Researcher: The target is an MmyB-like transcription regulator ligand binding domain-containing protein from Streptosporangiales: MLESFVMTPALVVGRHTQIVGWNRLAVAVFGDFPSLPESRRTLSHLLFTETYLRELYRAGWERVAREHVGHLRVLFGRYRGDSGLAAHIGHLREVSADFARMWAEHPVARVRSRVYVLHHPVVGEMTLHGEMVKLPEESSCYGLDLFAAEPGSASEEALRKLASA

The starting minibinder is: SIDKIVFKVFDVLGEGNTEEDLEKLLEVMEEVKKMLEETDNPEEQKTYRELIKVLERRYKRYFENQ

The two are predicted to dock like this:
Amino acid sequence: MLESFVMTPALVVGRHTQIVGWNRLAVAVFGDFPSLPESRRTLSHLLFTETYLRELYRAGWERVAREHVGHLRVLFGRYRGDSGLAAHIGHLREVSADFARMWAEHPVARVRSRVYVLHHPVVGEMTLHGEMVKLPEESSCYGLDLFAAEPGSASEEALRKLASA
Amino acid sequence: SIDKIVFKVFDVLGEGNTEEDLEKLLEVMEEVKKMLEETDNPEEQKTYRELIKVLERRYKRYFENQ
């Protein structure tokens, strides 16, 4: 994967939430997920089986996790013949009690929050706005996931410090 | 292909503020606009319009950082 310099953490995400592309700033913000085995390099595993995002989001983790489960519910209903998606969900239900519980609750479909309050281990608190550009069905990927700080804010300065480190 | 253009967009959403970075951004934006004109697939049209909006916001930020 060729990486360019960016001020915006960015991910390319697959239909089973695989992280198939990332820039350096995404790693600086969301942790050393590239070092995970490919089978665990997914947004779902970062949220439910790894500890970094729980500490990053703190009190906000539960909301983000429930929104993620709701997203998987939508995908599961939409892509009913996707055995890989079903296997992914089944695996998460086995390895994470929190995932199993939230899955069983059938969370109400909601517009995903676009605001993430992070408690970063190096730069402290920052707020990022997320945006997903969904890709067409023929794409091998699901979407381009972007995270931006408000221009001129302390959060933008925090991102700049991470980019320069 | 759509995958190829997505990775081009990904690459130009970088932090660079040089004239070369601006030229790359504009080239990718024109390519996405051409792809939008050439497709009659509504799902692709929606994606290309969204990619253009993302690129336009980055273009605006580029000048705000001058």
């Amino acid at each position: 994967m060729l990486e360019s310099f960016v001020m915006t953490p960015a991910l390319v995400v697959g239909r089973h939430t695989q992280i198939v592309g990332w820039n350096r700033l995404a790693v600086a913000v969301f942790g050393d997920f590239p070092s995970l085995p490919e089978s665990r390099r997914t947004l779902s595993h970062l949220l439910f089986t790894e500890t970094y995002l729980r500490e990053l989001y703190r009190a906000g983790w539960e909301r983000v996790a429930r929104e993620h489960v709701g997203h998987l519910r939508v995908l599961f209903g939409r892509y009913r013949g996707d055995s890989g998606l079903a296997a992914h969900i089944g695996h998460l239900r086995e390895v994470s009690a929190d995932f199993a519980r939230m899955w069983a609750e059938h969370p109400v479909a909601r517009v995903r929050s676009r605001v993430y309050v992070l408690h970063h281990p190096v730069v402290g608190e920052m707020t990022l706005h997320g945006e997903m550009v969904k890709l067409p069905e023929e794409s091998s990927c699901y979407g381009l996931d972007l995270f931006a700080a408000e221009p001129g804010s302390a959060s933008e300065e925090a991102l700049r410090k991470l980019a320069s480190a | 292909s759509i995958d190829k253009i997505v990775f081009k967009v990904f690459d130009v959403l970088g932090e660079g503020n040089t004239e070369e970075d601006l030229e790359k951004l504009l080239e990718v934006m024109e390519e996405v606009k051409k792809m939008l004109e050439e497709t009659d697939n509504p799902e692709e049209q929606k994606t290309y319009r969204e990619l253009i909006k993302v690129l336009e916001r980055r273009y605006k930020r580029y000048f705000e950082n001058q």

Where do they meet?

Modeller: All structures and binding outcomes here are computed, not measured. On binder helix 1, V6, F7, F10 and L13 cover a largely hydrophobic patch that includes target V12, W22, L135, L144 and L146. Binder helix 3 lies over target V133 and P136, with arginines reaching target E131 and E156.

Researcher: Is the binder candidate with F10->W, G14->Y, E43->M and R61->H an upgrade or a downgrade?

Modeller: A predicted downgrade, with no reliable placement. Tryptophan may crowd the site F10 fills beside target W22, and histidine is a poor substitute in R61's salt bridge to target E156. No single mutation can be blamed.

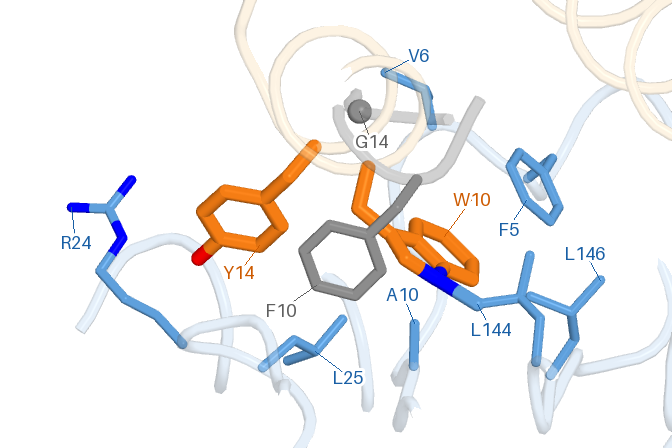
F10->W and G14->Y near target A10, L144 and L146, with old side chains gray, new ones orange and target residues blue. These views use one predicted model apiece and draw its polar contacts as dashes; only those that persist from model to model count as bonds in the text.

Researcher: How would L13->F change engagement with the target?

Modeller: It greatly strengthens predicted engagement, giving the best design so far. Phenylalanine keeps leucine's contact with target L146 and adds packing and a backbone-to-backbone hydrogen bond with target T8. Binder R58 also gains a bond to that threonine, so the ring may help seat the target loop.

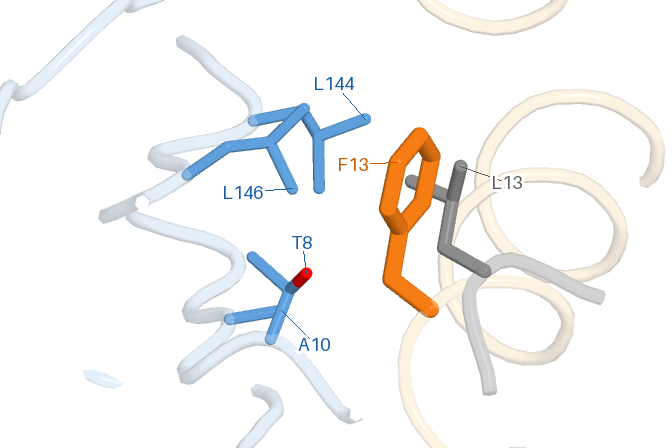
L13->F near target T8, A10 and L146.

Researcher: Does F13->T damage binding?

Modeller: It does; predicted binding suffers badly, and the pose is uncertain. Small, polar threonine probably cannot span target T8 and L146 as the ring does.

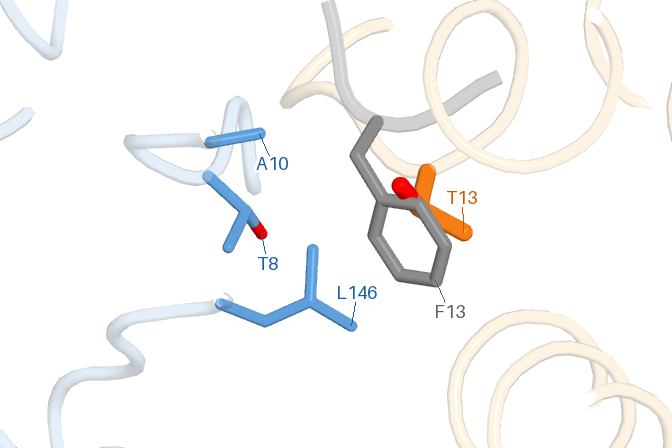
F13->T overlaid on the earlier pose, near target T8 and L146.

Researcher: Good or bad for binding: F10->H, N17->W, T18->V and Y62->F?

Modeller: Very bad in the prediction, with no dependable pose. Histidine brings polarity into F10's hydrophobic site, while tryptophan may not fit where the binder's loop meets target L2 and F5.

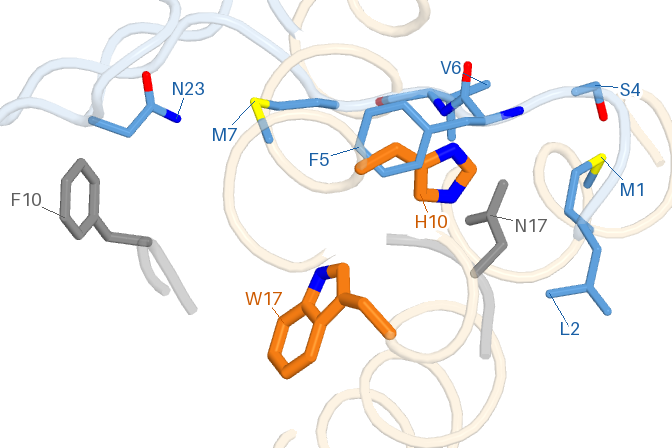
F10->H and N17->W overlaid on the earlier pose, near target L2, F5 and N23.

Researcher: Would F13->M, N17->S, E50->A and R57->S bind weaker or stronger than the best design so far?

Modeller: Much weaker, the model predicts. Methionine only grazes target T8, and S57 loses the salt bridge to target E131; both losses plausibly matter. Binder S17 shifts to target S4, while A50 still touches target V133.

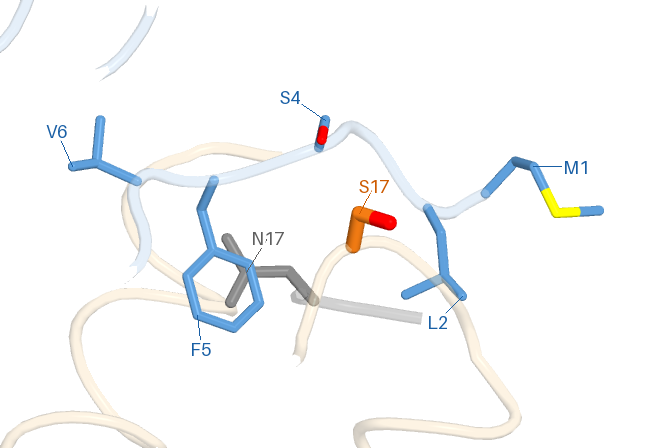
N17->S near target L2, S4 and F5.

Researcher: Are F13->Q, E50->K, R58->D and R61->P an upgrade or a downgrade?

Modeller: A large predicted downgrade, without a trustworthy placement. The ring goes, as do the arginines bonding to target V6, T8 and E156. Proline may also distort binder helix 3.

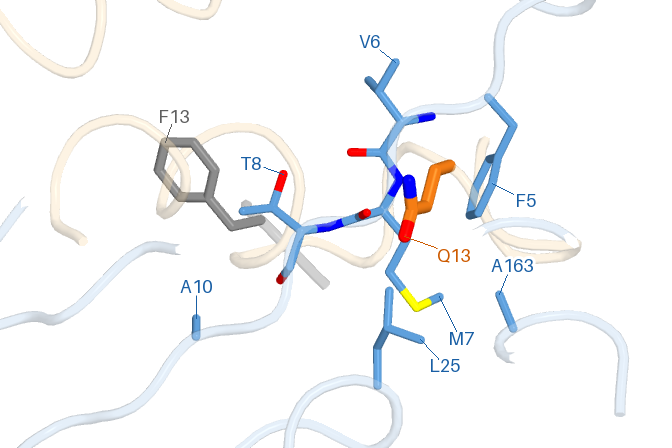
F13->Q overlaid on the earlier pose, near target M7, T8 and A10.

Researcher: What do I2->T and D3->V do to engagement?

Modeller: They strengthen it in the model, and both are kept. At the start of helix 1, T2 holds target P136 and trades target S139 for L135. V3 gives up aspartate's hydrogen bonds to target S139 and S140, so those seem dispensable. Either mutation could account for the gain.

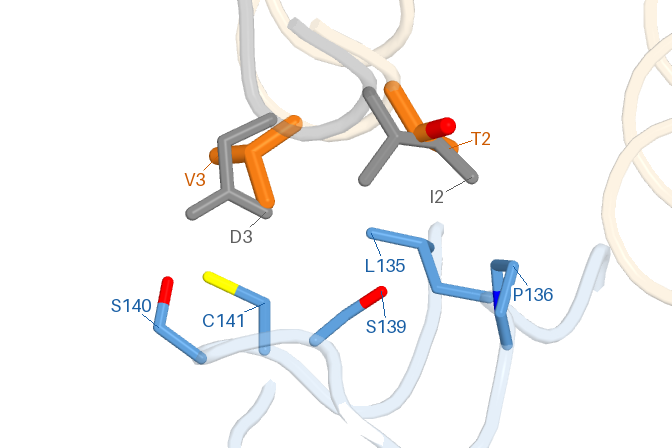
I2->T and D3->V near target L135, P136, S139 and S140.

Researcher: Do F13->L and R58->H harm binding?

Modeller: They do; computed binding falls sharply. Leucine keeps the backbone bond to target T8 but stops packing against it, and histidine loses arginine's hydrogen bond to the target V6 backbone. The salt bridge to target E156 also disappears.

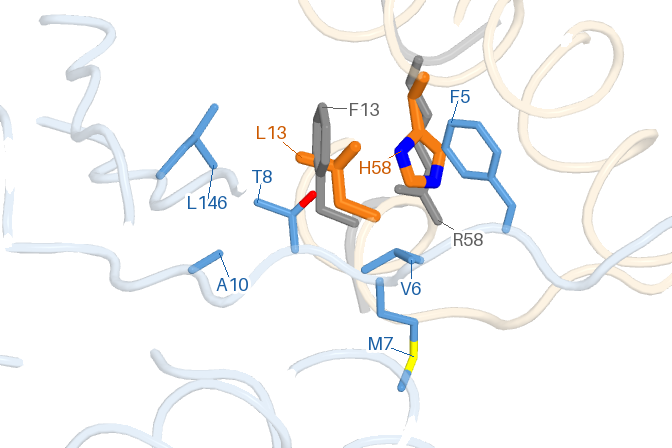
F13->L and R58->H near target V6, T8 and L146.

Researcher: Is V6->A good or bad?

Modeller: Bad for predicted binding. Alanine still touches target L135, but offers less hydrophobic surface, which may loosen helix 1. Distant contacts with target L2 and S4 are lost too.

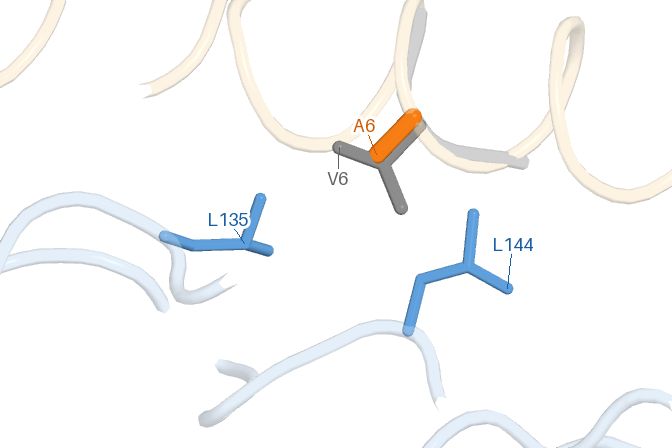
V6->A near target L135 and L144.

Researcher: Weaker or stronger with V3->F and R57->K?

Modeller: Much weaker is the expectation. F3 gains packing on target C141 and K57 retains the salt bridge to target E131, so local contacts don't explain it. Contacts lost elsewhere, with target L2 and S4, may contribute.

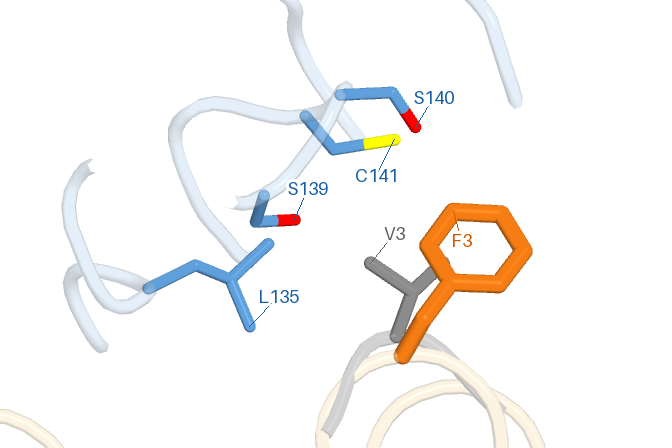
V3->F near target L135, S140 and C141.

Researcher: Is F13->L alone an upgrade or a downgrade?

Modeller: A large predicted downgrade, leaving the placement unresolved. In this design, the ring's packing on target T8 and L146 appears hard for leucine to replace.

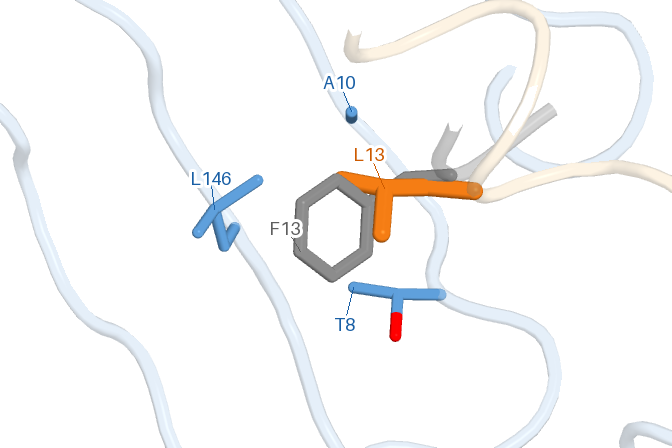
F13->L near target T8, A10 and L146.

Researcher: How would T2->V and Y59->E change engagement?

Modeller: They leave modelled engagement about unchanged and aren't kept. Valine, shaped like threonine, covers the same target L135 and P136. Binder Y59 only brushes target F5, so there seems little to lose.

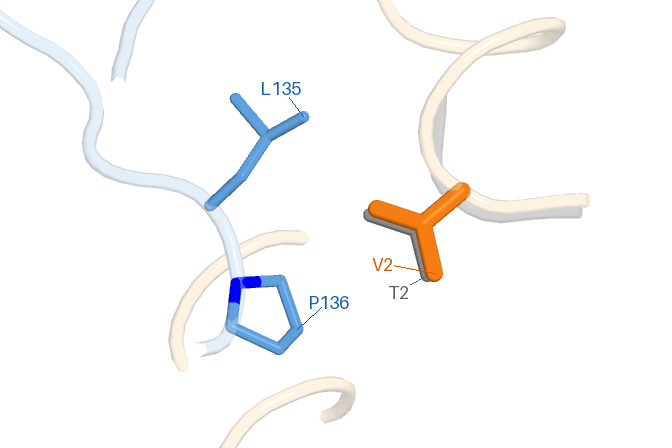
T2->V near target L135 and P136.

Researcher: Do L51->Y and R61->K damage binding?

Modeller: They do, severely, in a prediction that yields no reliable pose. Tyrosine may be too bulky where L51 rests on target V133, and lysine may pair less well with target E156.

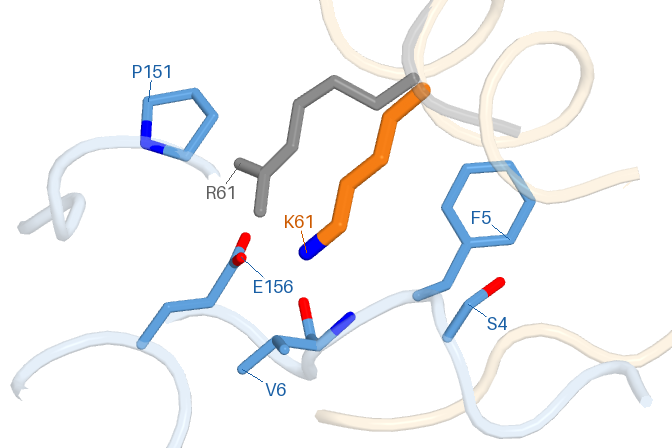
R61->K overlaid on the earlier pose, near target P151 and E156.

Researcher: Good or bad: N17->M with E50->R?

Modeller: Neither, by the prediction, so they aren't adopted. R50 stays on target V133 and adds a salt bridge to target E131, while M17 loses hydrogen bonds to the backbone of target L2 and F5. The effects may cancel.

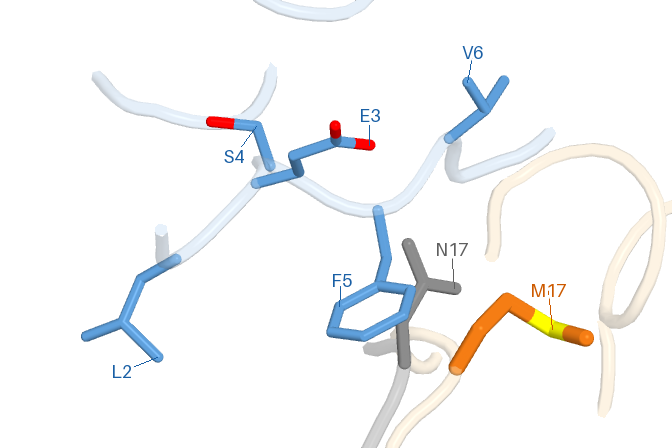
N17->M near target L2 and F5.

Researcher: Would a candidate with F10->M, F13->L, E15->Q and T47->A bind weaker or stronger?

Modeller: Stronger, the model predicts, and all four carry forward. Flexible M10 keeps most of the ring's contacts and hydrogen-bonds through its backbone to target N23. L13 retains the backbone bond to target T8 and now leans on target F5. Q15 stays peripheral, and A47 loses a hydrogen bond to target K134.

Binder V3, V6 and F7 gain packing on target C141, V12 and V20, respectively. Helix 1 may settle differently, which could explain why leucine is tolerated here despite its cost alone. No single mutation earns the credit.

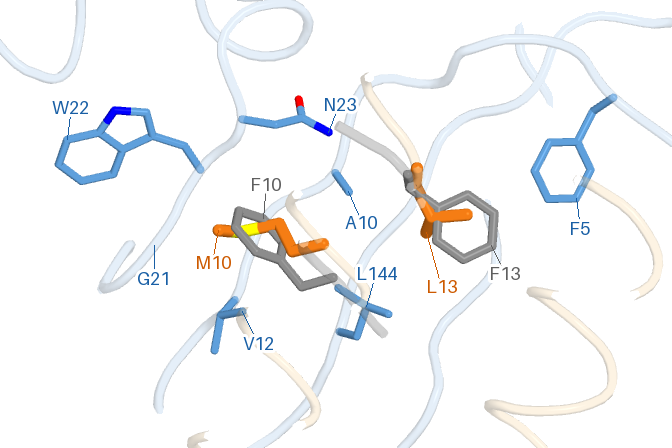
F10->M and F13->L near target F5, V12, W22 and N23.

Researcher: Upgrade or downgrade: V6->P, A47->D, R57->K and K60->I?

Modeller: A steep predicted downgrade, with an uncertain pose. Proline probably disturbs helix 1. In the best design so far, R57 touches target L2, E3, F5 and E131, which lysine may not reproduce, and K60 forms a salt bridge with target E3, which isoleucine cannot.

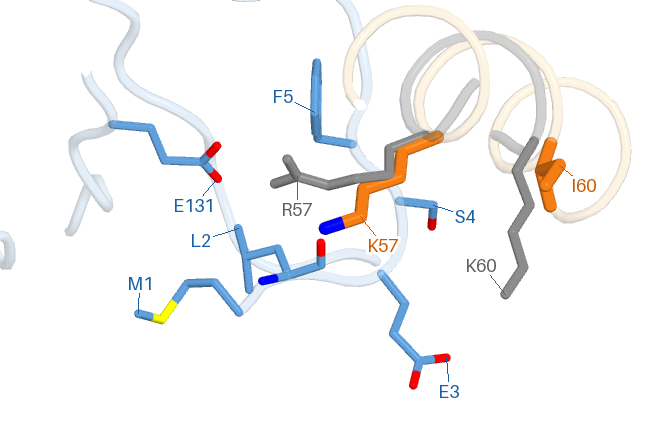
R57->K and K60->I overlaid on the earlier pose, near target E3, F5 and E131.

Researcher: How does V6->A affect engagement in the present design?

Modeller: It weakens predicted engagement. Valine reaches target V12, L135 and L144, whereas alanine reaches only L135, apparently underfilling the site.

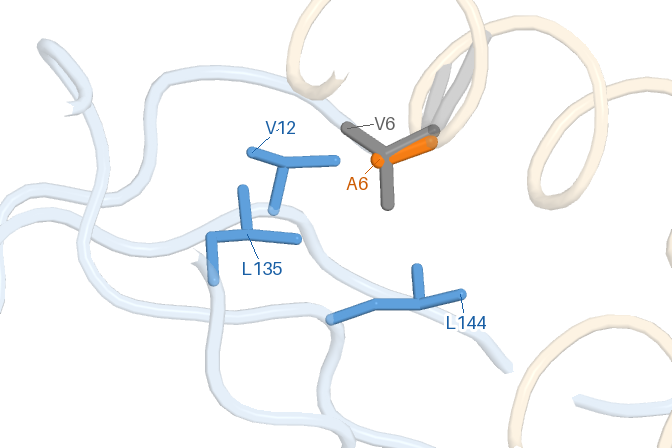
V6->A near target V12, L135 and L144.

Researcher: Do V6->L, M10->Q, E50->M and V54->M hurt binding?

Modeller: They do; modelled binding drops greatly, with no convincing placement. Glutamine puts a polar amide into M10's hydrophobic site, and larger residues at 6 and 54 may crowd target L135 and L146. Their effects can't be separated.

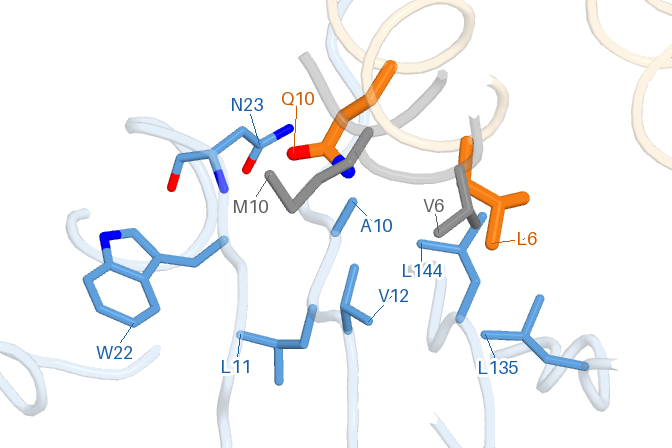
M10->Q and V6->L near target V12, W22, L135 and L144.

Researcher: Good or bad for binding: E44->D?

Modeller: Bad, according to the model. The charge is unchanged, but this helix 3 side chain is one methylene shorter and nearly loses touch with target P136. Reach seems to matter.

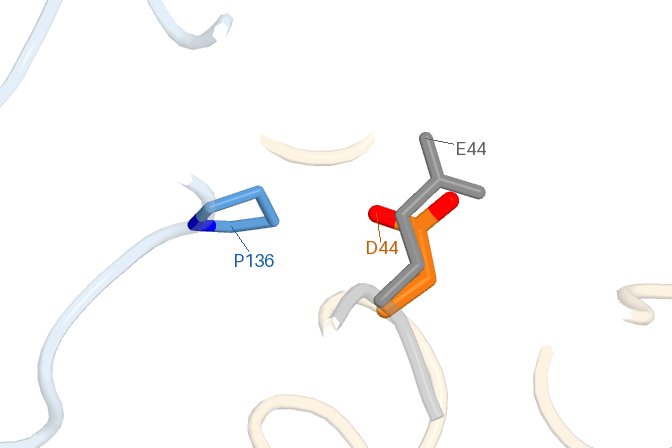
E44->D near target P136.

Researcher: Which design is best overall?

Modeller: The one carrying I2->T, D3->V, F10->M, E15->Q and T47->A, with position 13 back at leucine. Its interface is confidently modelled, and it is predicted to bind far better than the start: STVKIVFKVMDVLGQGNTEEDLEKLLEVMEEVKKMLEETDNPEEQKAYRELIKVLERRYKRYFENQ

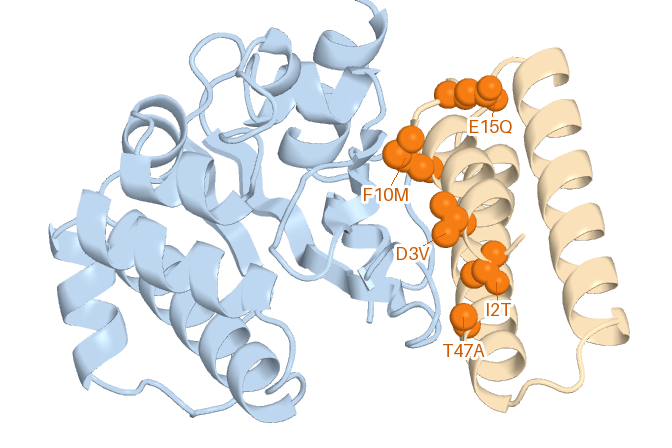
The final complex, target pale blue and binder pale orange, with side chains that differ from the start as orange spheres.

Researcher: What does this target want from a binder?

Modeller: The predictions favor a close-fitting hydrophobic face on helix 1: valine over alanine at 6, phenylalanine at 7, and methionine or phenylalanine at 10 against target V12, W22 and L144. Binder position 13 bonds to the target T8 backbone. It prefers phenylalanine alongside F10, while leucine does well in the combination containing M10.

On helix 3, they favor glutamate's reach at 44 toward target P136. The best design also keeps aliphatic L51 and V54 on target V133 and L146, and basic R57, K60 and R61 facing target E131, E3 and E156, with R58 against target F5 and V6. Evidence for those positions comes only from combined mutations.

The predictions argue against shortening binder residues 6 or 44 and putting threonine at 13. Less directly, they discourage polar side chains at 10, prolines in the helices, and replacing the interface arginines, even with lysine.